The target is a bacterial DUF6933 domain-containing protein, and the binder is a nanobody. Both are numbered sequentially along the chains shown here.

Target sequence: MQLIRCTKKLQKEIGLKNDALVQPDPTPSLLGSWHANLIIIGQSRCVLFVNDKTLFNFLIPDVPKEQFCQLDRLFRDFLQCILAEEGFDTTTTDKILQEYAEIGFANTNSKSVLGSMNDLAQHYKYHIEDAGGVHSYMIPQIVHDLNRMPMSAIAACYPIDALRELYKA

Starting nanobody: QVQLVESGGGLVQPGGSLRLSCVDSRSSRFVLSMNWYRQAPGKERELVAALAMDGRTDYADSVKGRFTISRDNAKNTVYLQMRDLKPEDTAVYYCNLEVSFRSEYNPWGQGTQVTVSS

Predicted starting complex, target first:
């Protein structure tokens, strides 16, 4: 089981109660846990995911309220799309997605990842609004570009480079 | 703008086969599902086949075992292979991509006519 560490704002939107949160279980895995936050852009609910190890990131735009109960499935579906866009082969993509076959939701535990996530959220909001909003066909390009932005928490390495290094063929 | 172009429709005898194609002119999009719908005269548009990104398929009961949905990612093309065609399969067939949770943002093709007649 892998963890998605949700902010309190996102937990409320999912409908998570404190007793439904998963205790930390250090399952050995290559890519590991993620942090997630609810980002409001205009009137739309978006969810930003940031990987704890690599700061690889993506945003799911315009999630309807009824879909938050399936956020684990949405995470896997969008991650699969983004990995394909980044040119990962089917074998590597399947290996990555198998780490997330079971997902537990947990509290946040990293000021550093939260700080990076807040920085990314400002960039996502700016660029999505500049591209015409949450229905823009430019959102995949925005995700691509923001994984090629230097992040202070991972030195001079881009998030996409950190991800590729974990799965170096 | 996403542009969907269907092709491969036409007139065919009962028992015949056709393969419909749908080309997505955009090479990149978060596509949740690729769908084929059909609409016969005087009837509502109905889902015929769906292919999710994880490979799951769903078919209308009336076409199960006769129709197969597939995709070629290199060509940005989704296919509907139709076999053992029947007069009741006569309809305009539409390609649809699910790219948003709001249906008004999900693009449709213009449709291709399939006519099954002796």
């Amino acid at each position: 089981m892998q963890l998605i560490r949700c902010t309190k704002k996102l937990q409320k939107e999912i409908g998570l109660k404190n007793d439904a949160l998963v205790q930390p279980d250090p399952t050995p895995s290559l890519l590991g846990s993620w942090h997630a936050n609810l980002i409001i852009i205009g009137q739309s609910r978006c969810v930003l995911f940031v990987n704890d190890k690599t700061l690889f990131n993506f945003l799911i735009p315009d999630v309807p309220k009824e879909q938050f109960c399936q956020l684990d499935r949405l995470f896997r579906d969008f991650l699969q799309c983004i990995l394909a866009e980044e040119g990962f082969d089917t074998t590597t993509t399947d290996k990555i997605l198998q780490e997330y076959a079971e997902i537990g939701f947990a509290n946040t535990n990293s000021k550093s990842v939260l700080g990076s996530m807040n920085d990314l959220a400002q960039h996502y909001k700016y660029h999505i609004e500049d591209a015409g909003g949450v229905h823009s066909y430019m959102i995949p390009q925005i995700v691509h570009d923001l994984n090629r932005m230097p992040m202070s928490a991972i030195a001079a390495c881009y998030p996409i480079d950190a991800l590729r290094e974990l799965y170096k063929a | 703008q996403v542009q969907l172009v269907e092709s491969g429709g036409g007139l065919v005898q009962p028992g015949g086969s056709l393969r419909l194609s749908c080309v997505d002119s955009r090479s990149s999009r978060f596509v949740l599902s690729m769908n084929w719908y059909r609409q016969a005269p005087g009837k509502e548009r109905e889902l015929v086949a769906a292919l999710a990104m994880d490979g799951r398929t769903d078919y209308a009961d009336s076409v199960k075992g006769r129709f197969t949905i597939s995709r070629d990612n290199a060509k940005n093309t989704v296919y509907l292979q139709m076999r053992d065609l029947k007069p009741e399969d006569t309809a305009v067939y539409y390609c649809n991509l699910e790219v948003s949770f709001r249906s008004e943002y999900n693009p449709w093709g213009q449709g291709t006519q399939v006519t099954v007649s002796s």

Every structure and every judgment of binding below came from computation, not from an experiment.

The first design carried a single mutation, R to Y at position 102, in CDR3. In the starting nanobody, R102 packed against D62 and H135 of the target and formed a salt bridge with D62. The change was expected to reduce affinity greatly, so the starting nanobody remained the current lead. The model gave no reliable placement for Y102. Tyrosine is aromatic but uncharged, so it could not replace the salt bridge to D62, which may account for the loss.

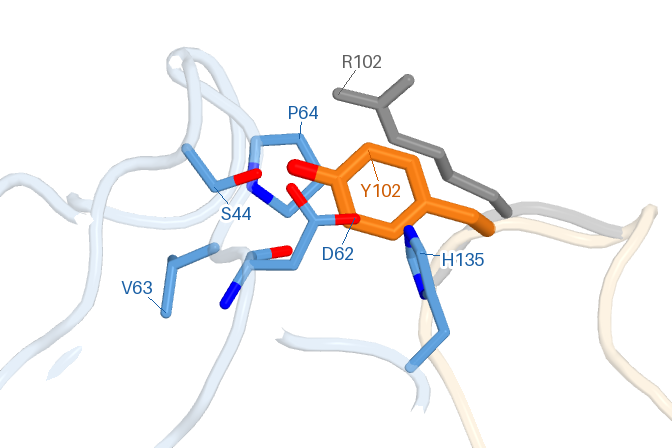
R to Y at position 102, laid onto the earlier design's pose, with the old side chain in gray, the new one in orange, and target residues including D62, P64 and H135 in blue. Each close-up shows one of several predicted models, with close polar atoms joined by dashes; only those that persist from model to model count as bonds in the text.

The next design combined three mutations: S to A at position 27, R to G at position 56 and R to A at position 102. S27, in CDR1, made slight contact with target E85; R56, in CDR2, sat near target R73, a like charge; R102 made the D62 and H135 contacts already described. Together the changes were computed to be neutral, and the lead stayed as it was. A27 and G56 had no lasting contact with the target, and A102 only grazed D62 and H135, while the unchanged S100 gained a hydrogen bond to H135. Removing the repulsion between R56 and R73 may have helped offset the lost salt bridge, but the three effects cannot be separated.

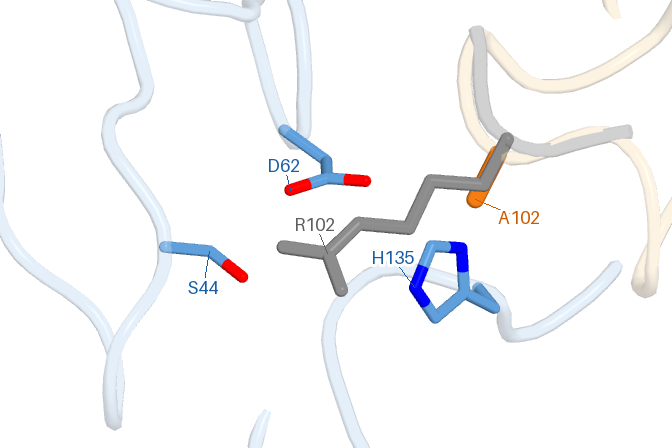
R to A at position 102, with target residues S44, D62 and H135.

Two CDR1 mutations followed: S to I at position 27 and L to G at position 32. S27 touched E85 only lightly, whereas L32 packed against target F78. This pair was computed to be strongly unfavorable and was not kept. Neither new residue could be placed with confidence. Glycine has no side chain to cover F78, a likely contributor, though I27 changed at the same time.

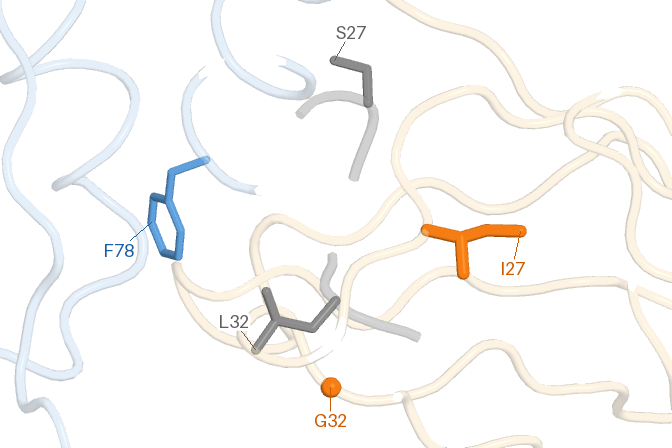
L to G at position 32 and S to I at position 27, near target F78.

Another design changed F to L at position 30, D to Y at position 54 and R to N at position 102. F30, in CDR1, packed against F78, I82, P140 and V143 of the target; D54, in CDR2, lay uncomfortably close to D77, another acid; R102 held its salt bridge to D62. A large drop in affinity was expected, and the lead was unchanged. None of the three replacements had a dependable modelled position. Leucine is smaller than phenylalanine and not aromatic, and asparagine carries no charge to pair with D62, so contacts may have been lost at two sites at once.

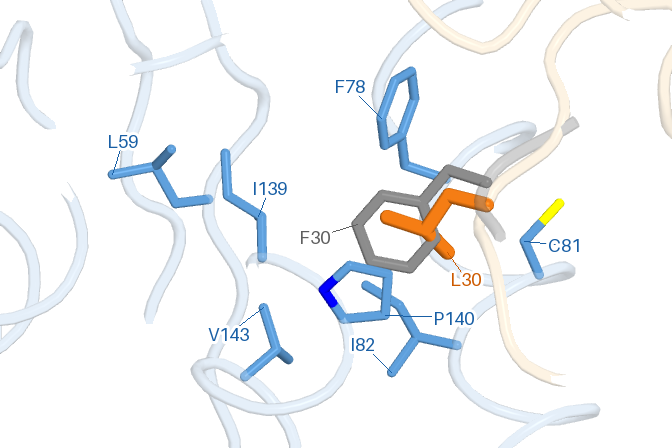
F to L at position 30, with target residues including F78, I82, P140 and V143.

The lead was then given L to V at position 32 and R to K at position 102. L32 packed on F78, and R102 on D62 and H135. Although both substitutions look conservative, the combination was computed to be highly unfavorable and was dropped. The model was unsure where either new side chain went. Valine is shorter than leucine and may have filled the space by F78 less well; lysine keeps the positive charge, so charge alone does not explain the result.

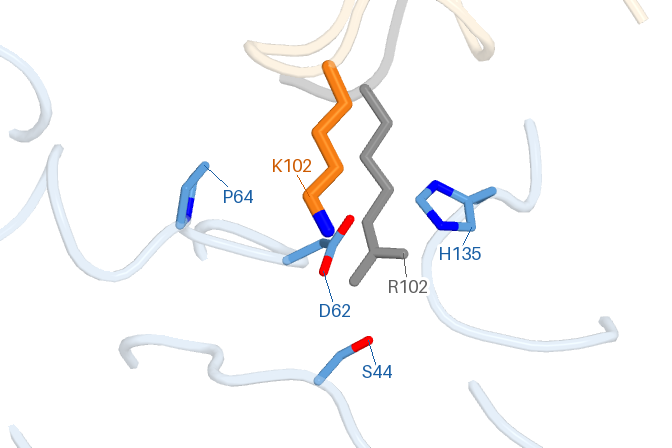
R to K at position 102, laid onto the earlier design's pose, with target residues S44, D62, P64 and H135.

S to R at position 100, in CDR3, was tested alone. S100 made only a light contact with target H135. The mutation was expected to reduce affinity sharply, and serine was retained. No trustworthy position emerged for R100. Arginine is far larger than serine and charged, so it may not have fitted a place where the original residue made so little contact.

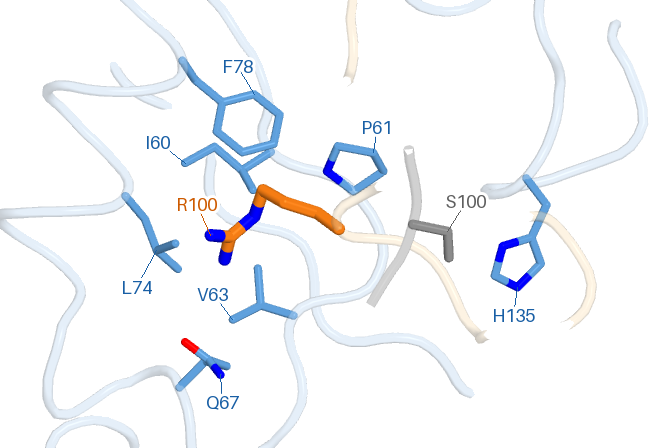
S to R at position 100, laid onto the earlier design's pose, with target residues including V63, Q67, F78 and H135.

The same position was then changed from S to G, removing the small polar side chain that brushed H135. This too was computed to be unfavorable, though less severely than arginine, and the lead kept S100. G100 could not be placed reliably either. Glycine makes a loop more flexible, which may have mattered more than the loss of one light contact.

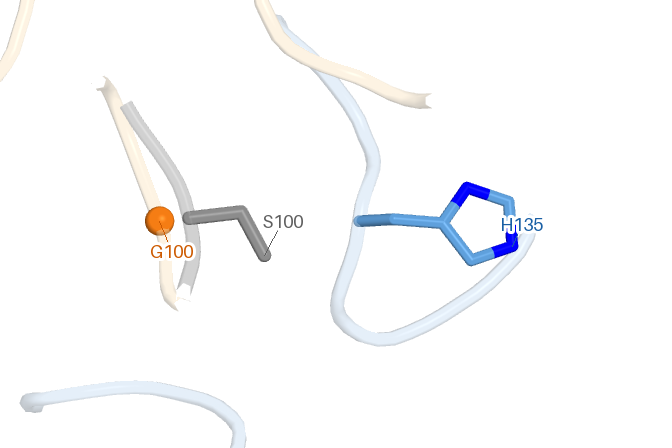
S to G at position 100, beside target H135.

The next three mutations were S to D at position 28, L to T at position 32 and F to R at position 101. S28 lightly touched E85 and P140, L32 packed on F78, and F101, in CDR3, packed against V63, P64, Q67 and L74 of the target. The set was expected to weaken binding greatly and was not carried forward. All three new residues lacked a confident modelled position. A charged arginine is a poor match for the largely nonpolar surroundings of F101, one plausible reason among the three changes.

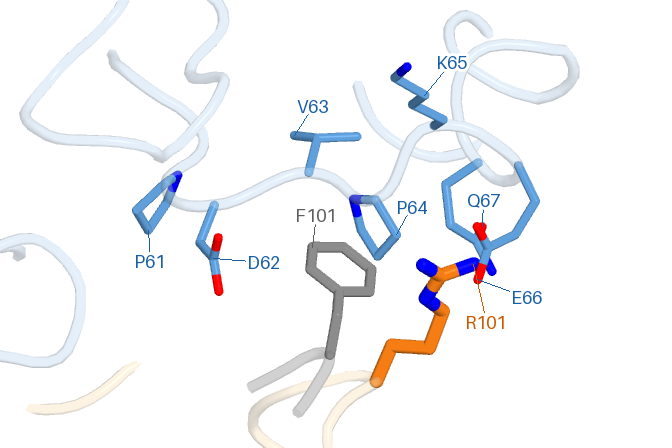
F to R at position 101, laid onto the earlier design's pose, with target residues including V63, P64 and Q67.

A CDR1 pair came next: R to K at position 26 and F to W at position 30. R26 packed on target Y137, and F30 on F78, I82, P140 and V143. The pair was expected to enhance affinity, and K26 and W30 both entered the current lead. K26 lost lasting contact with the target, while W30 kept F30's neighbors, added P61, C81 and I139, and formed a hydrogen bond to E85. Tryptophan's larger aromatic surface probably drove the gain, although K26 was not tested separately.

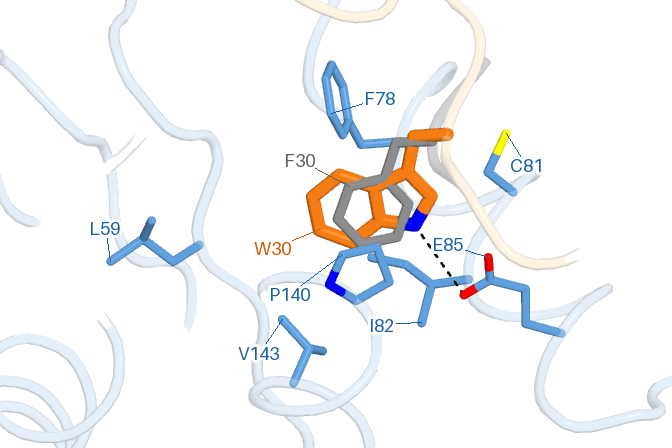
F to W at position 30, with target residues including F78, C81, I82, E85 and P140.

With that lead in place, P was changed to T at position 107, in CDR3. P107 had no lasting contact with the target. Even so, the mutation was computed to be very unfavorable, and proline stayed. T107 had no reliable placement. Since no direct contact was at stake, the cause may lie in the loop itself, because proline restrains the backbone and threonine does so much less.

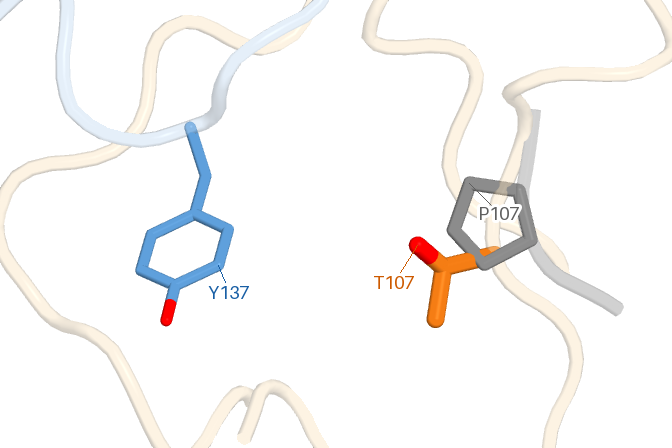
P to T at position 107, with target Y137.

At position 101, F was replaced by L. F101 packed against V63, P64, Q67 and L74. This single mutation was expected to enhance affinity greatly, and L101 joined K26 and W30 in the current lead. L101 kept V63, P64 and L74, gave up Q67 and gained F78. Elsewhere, L32 now also packed on D77, the backbone of M53 formed a hydrogen bond to Q80, and D54 no longer sat close to D77. The smaller, still nonpolar side chain may have let the loops settle better against the target.

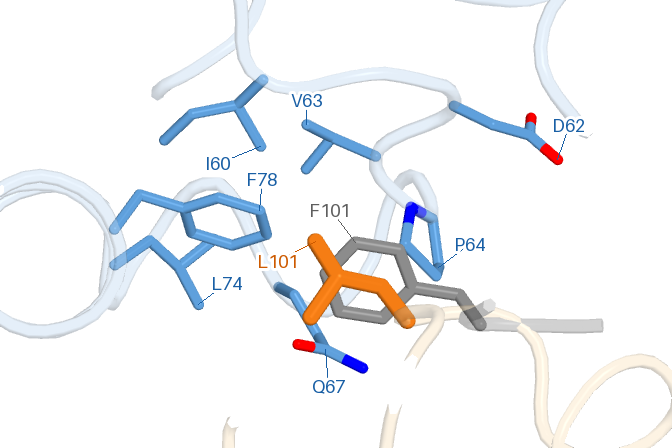
F to L at position 101, with target residues including V63, P64, Q67, L74 and F78.

Three mutations were then added: S to T at position 28, M to I at position 53 and D to N at position 54. S28 lightly touched Y137 and P140; M53, in CDR2, packed on Q80 and C81 and made its backbone hydrogen bond to Q80; D54 grazed Q80. Together they were computed to be strongly favorable, and all three were carried forward. I53 kept M53's contacts and added packing on D77, N54 still grazed Q80, T28 lost its light contacts, and R29 gained a hydrogen bond to Q141. Replacing an acid near D77 with a neutral residue may have helped, but the benefit cannot be assigned to any one change.

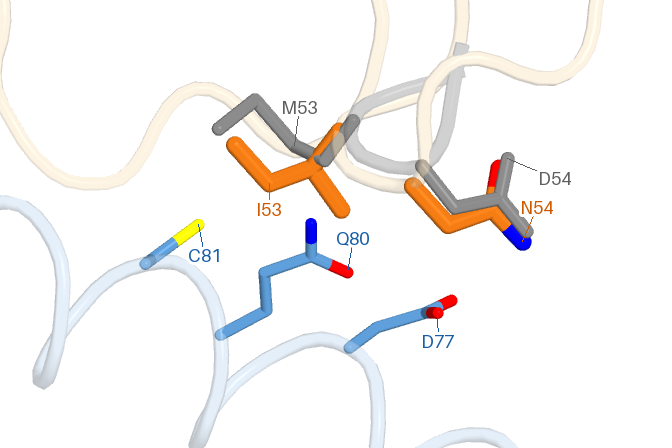
M to I at position 53 and D to N at position 54, with target residues D77, Q80 and C81.

The next design paired V to Y at position 31 with L to R at position 32. V31 brushed C81, and L32 packed on D77 and F78. A severe loss of affinity was expected, so V31 and L32 stayed. Y31 still only brushed C81, and R32 packed on F78 and C81. K26 gained packing on Y137 and Q3 a hydrogen bond to it, but I53 lost its packing on D77 and Q80 and its backbone hydrogen bond to Q80. Those losses around CDR2 probably outweighed the new contacts.

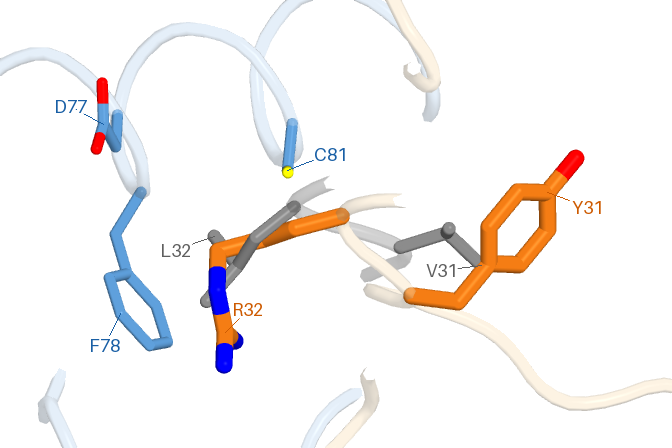
L to R at position 32 and V to Y at position 31, with target residues D77, F78 and C81.

Position 101 was revisited, this time from L to I. L101 packed on V63, P64, L74 and F78. Despite the close similarity of the two residues, the change was computed to be strongly unfavorable, and leucine was kept. I101 retained all four contacts and even added Q67, so the contacts do not explain the result. Isoleucine branches closer to the backbone than leucine, which may have suited this loop poorly.

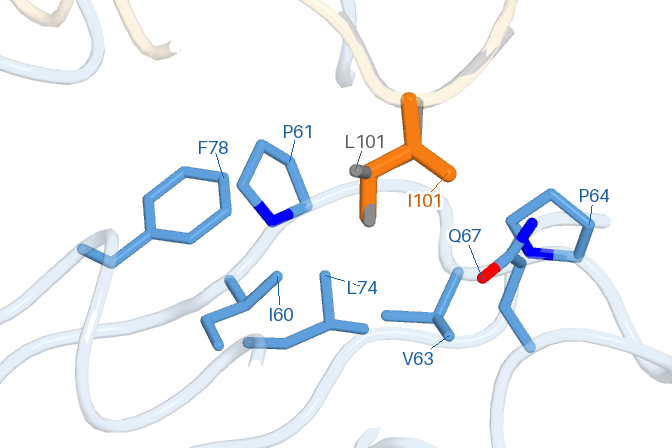
L to I at position 101, with target residues including V63, P64, Q67, L74 and F78.

Another design changed W to F at position 30 and I to M at position 53, restoring the starting residue at each. W30 packed on F78, C81, I82, I139, P140 and V143; I53 packed on D77, Q80 and C81, with a backbone hydrogen bond to Q80. The pair was expected to reduce affinity, and the lead was unchanged. F30 touched only I82, E85, P140 and V143, while M53 kept only C81. The smaller aromatic ring probably covered less of the nonpolar surface, though the share owed to each mutation is unknown.

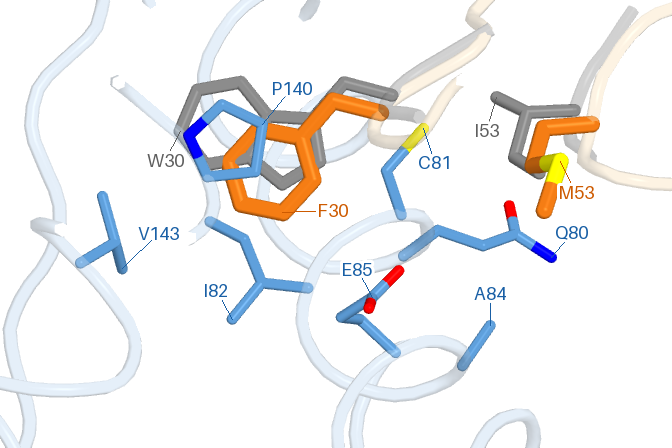
W to F at position 30 and I to M at position 53, with target residues including Q80, C81, I82, P140 and V143.

Three mutations were then made together: W to I at position 30, L to W at position 32 and I to L at position 53. The residues replaced were the same W30 and I53, along with L32, which packed on D77 and F78. The combination was computed to be very unfavorable and was rejected. None of the new side chains had a confident placement. Isoleucine lacks tryptophan's broad aromatic surface, and a bulky tryptophan at 32 may have been too large for its site.

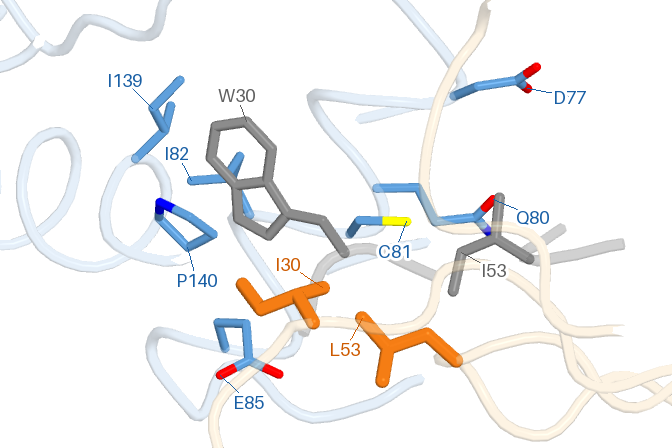
W to I at position 30 and I to L at position 53, with target residues including D77, Q80, C81, I82 and P140.

The overall best was therefore the lead carrying K26, T28, W30, I53, N54 and L101, with a predicted affinity far above that of the starting nanobody.

Final nanobody: QVQLVESGGGLVQPGGSLRLSCVDSKSTRWVLSMNWYRQAPGKERELVAALAINGRTDYADSVKGRFTISRDNAKNTVYLQMRDLKPEDTAVYYCNLEVSLRSEYNPWGQGTQVTVSS

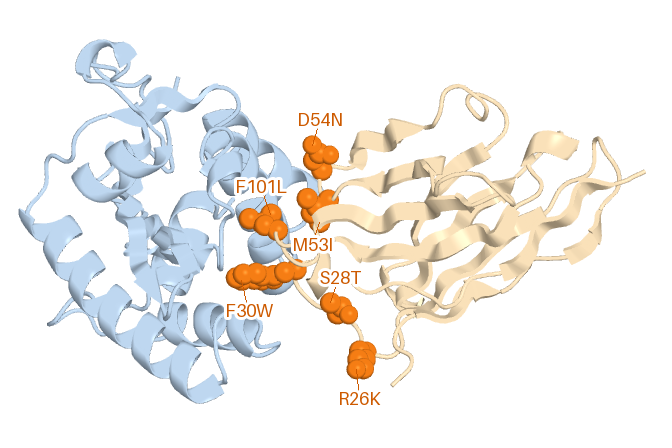
The whole final complex, with the target in pale blue, the nanobody in pale orange, and the side chains that differ from the start as orange spheres.

For this target, the predictions favored a nonpolar core flanked by a few polar contacts. Position 30 did best with a large aromatic residue, tryptophan, set among F78, C81, I82, I139, P140 and V143; designs with phenylalanine, leucine or isoleucine there ranked lower, though always alongside other changes. Position 32 appeared to want leucine against F78 and D77, since every design that replaced it was expected to lose affinity, again never as a lone change. Position 101 gave the clearest lesson: leucine was favored over both phenylalanine and isoleucine in single-mutation tests. At position 53, isoleucine beside D77, Q80 and C81 belonged to the best combination.

At the edges, R29 paired with E85 and R102 with D62, both through salt bridges. R102 is best kept, but with some doubt, because alanine was tolerated in one combination while tyrosine alone was not. A neutral residue at position 54 avoids placing an acid near D77, although asparagine's own contribution was never isolated. The predictions also advised against altering S100 or P107, despite their slight or absent contact with the target, and against putting charge into the nonpolar center.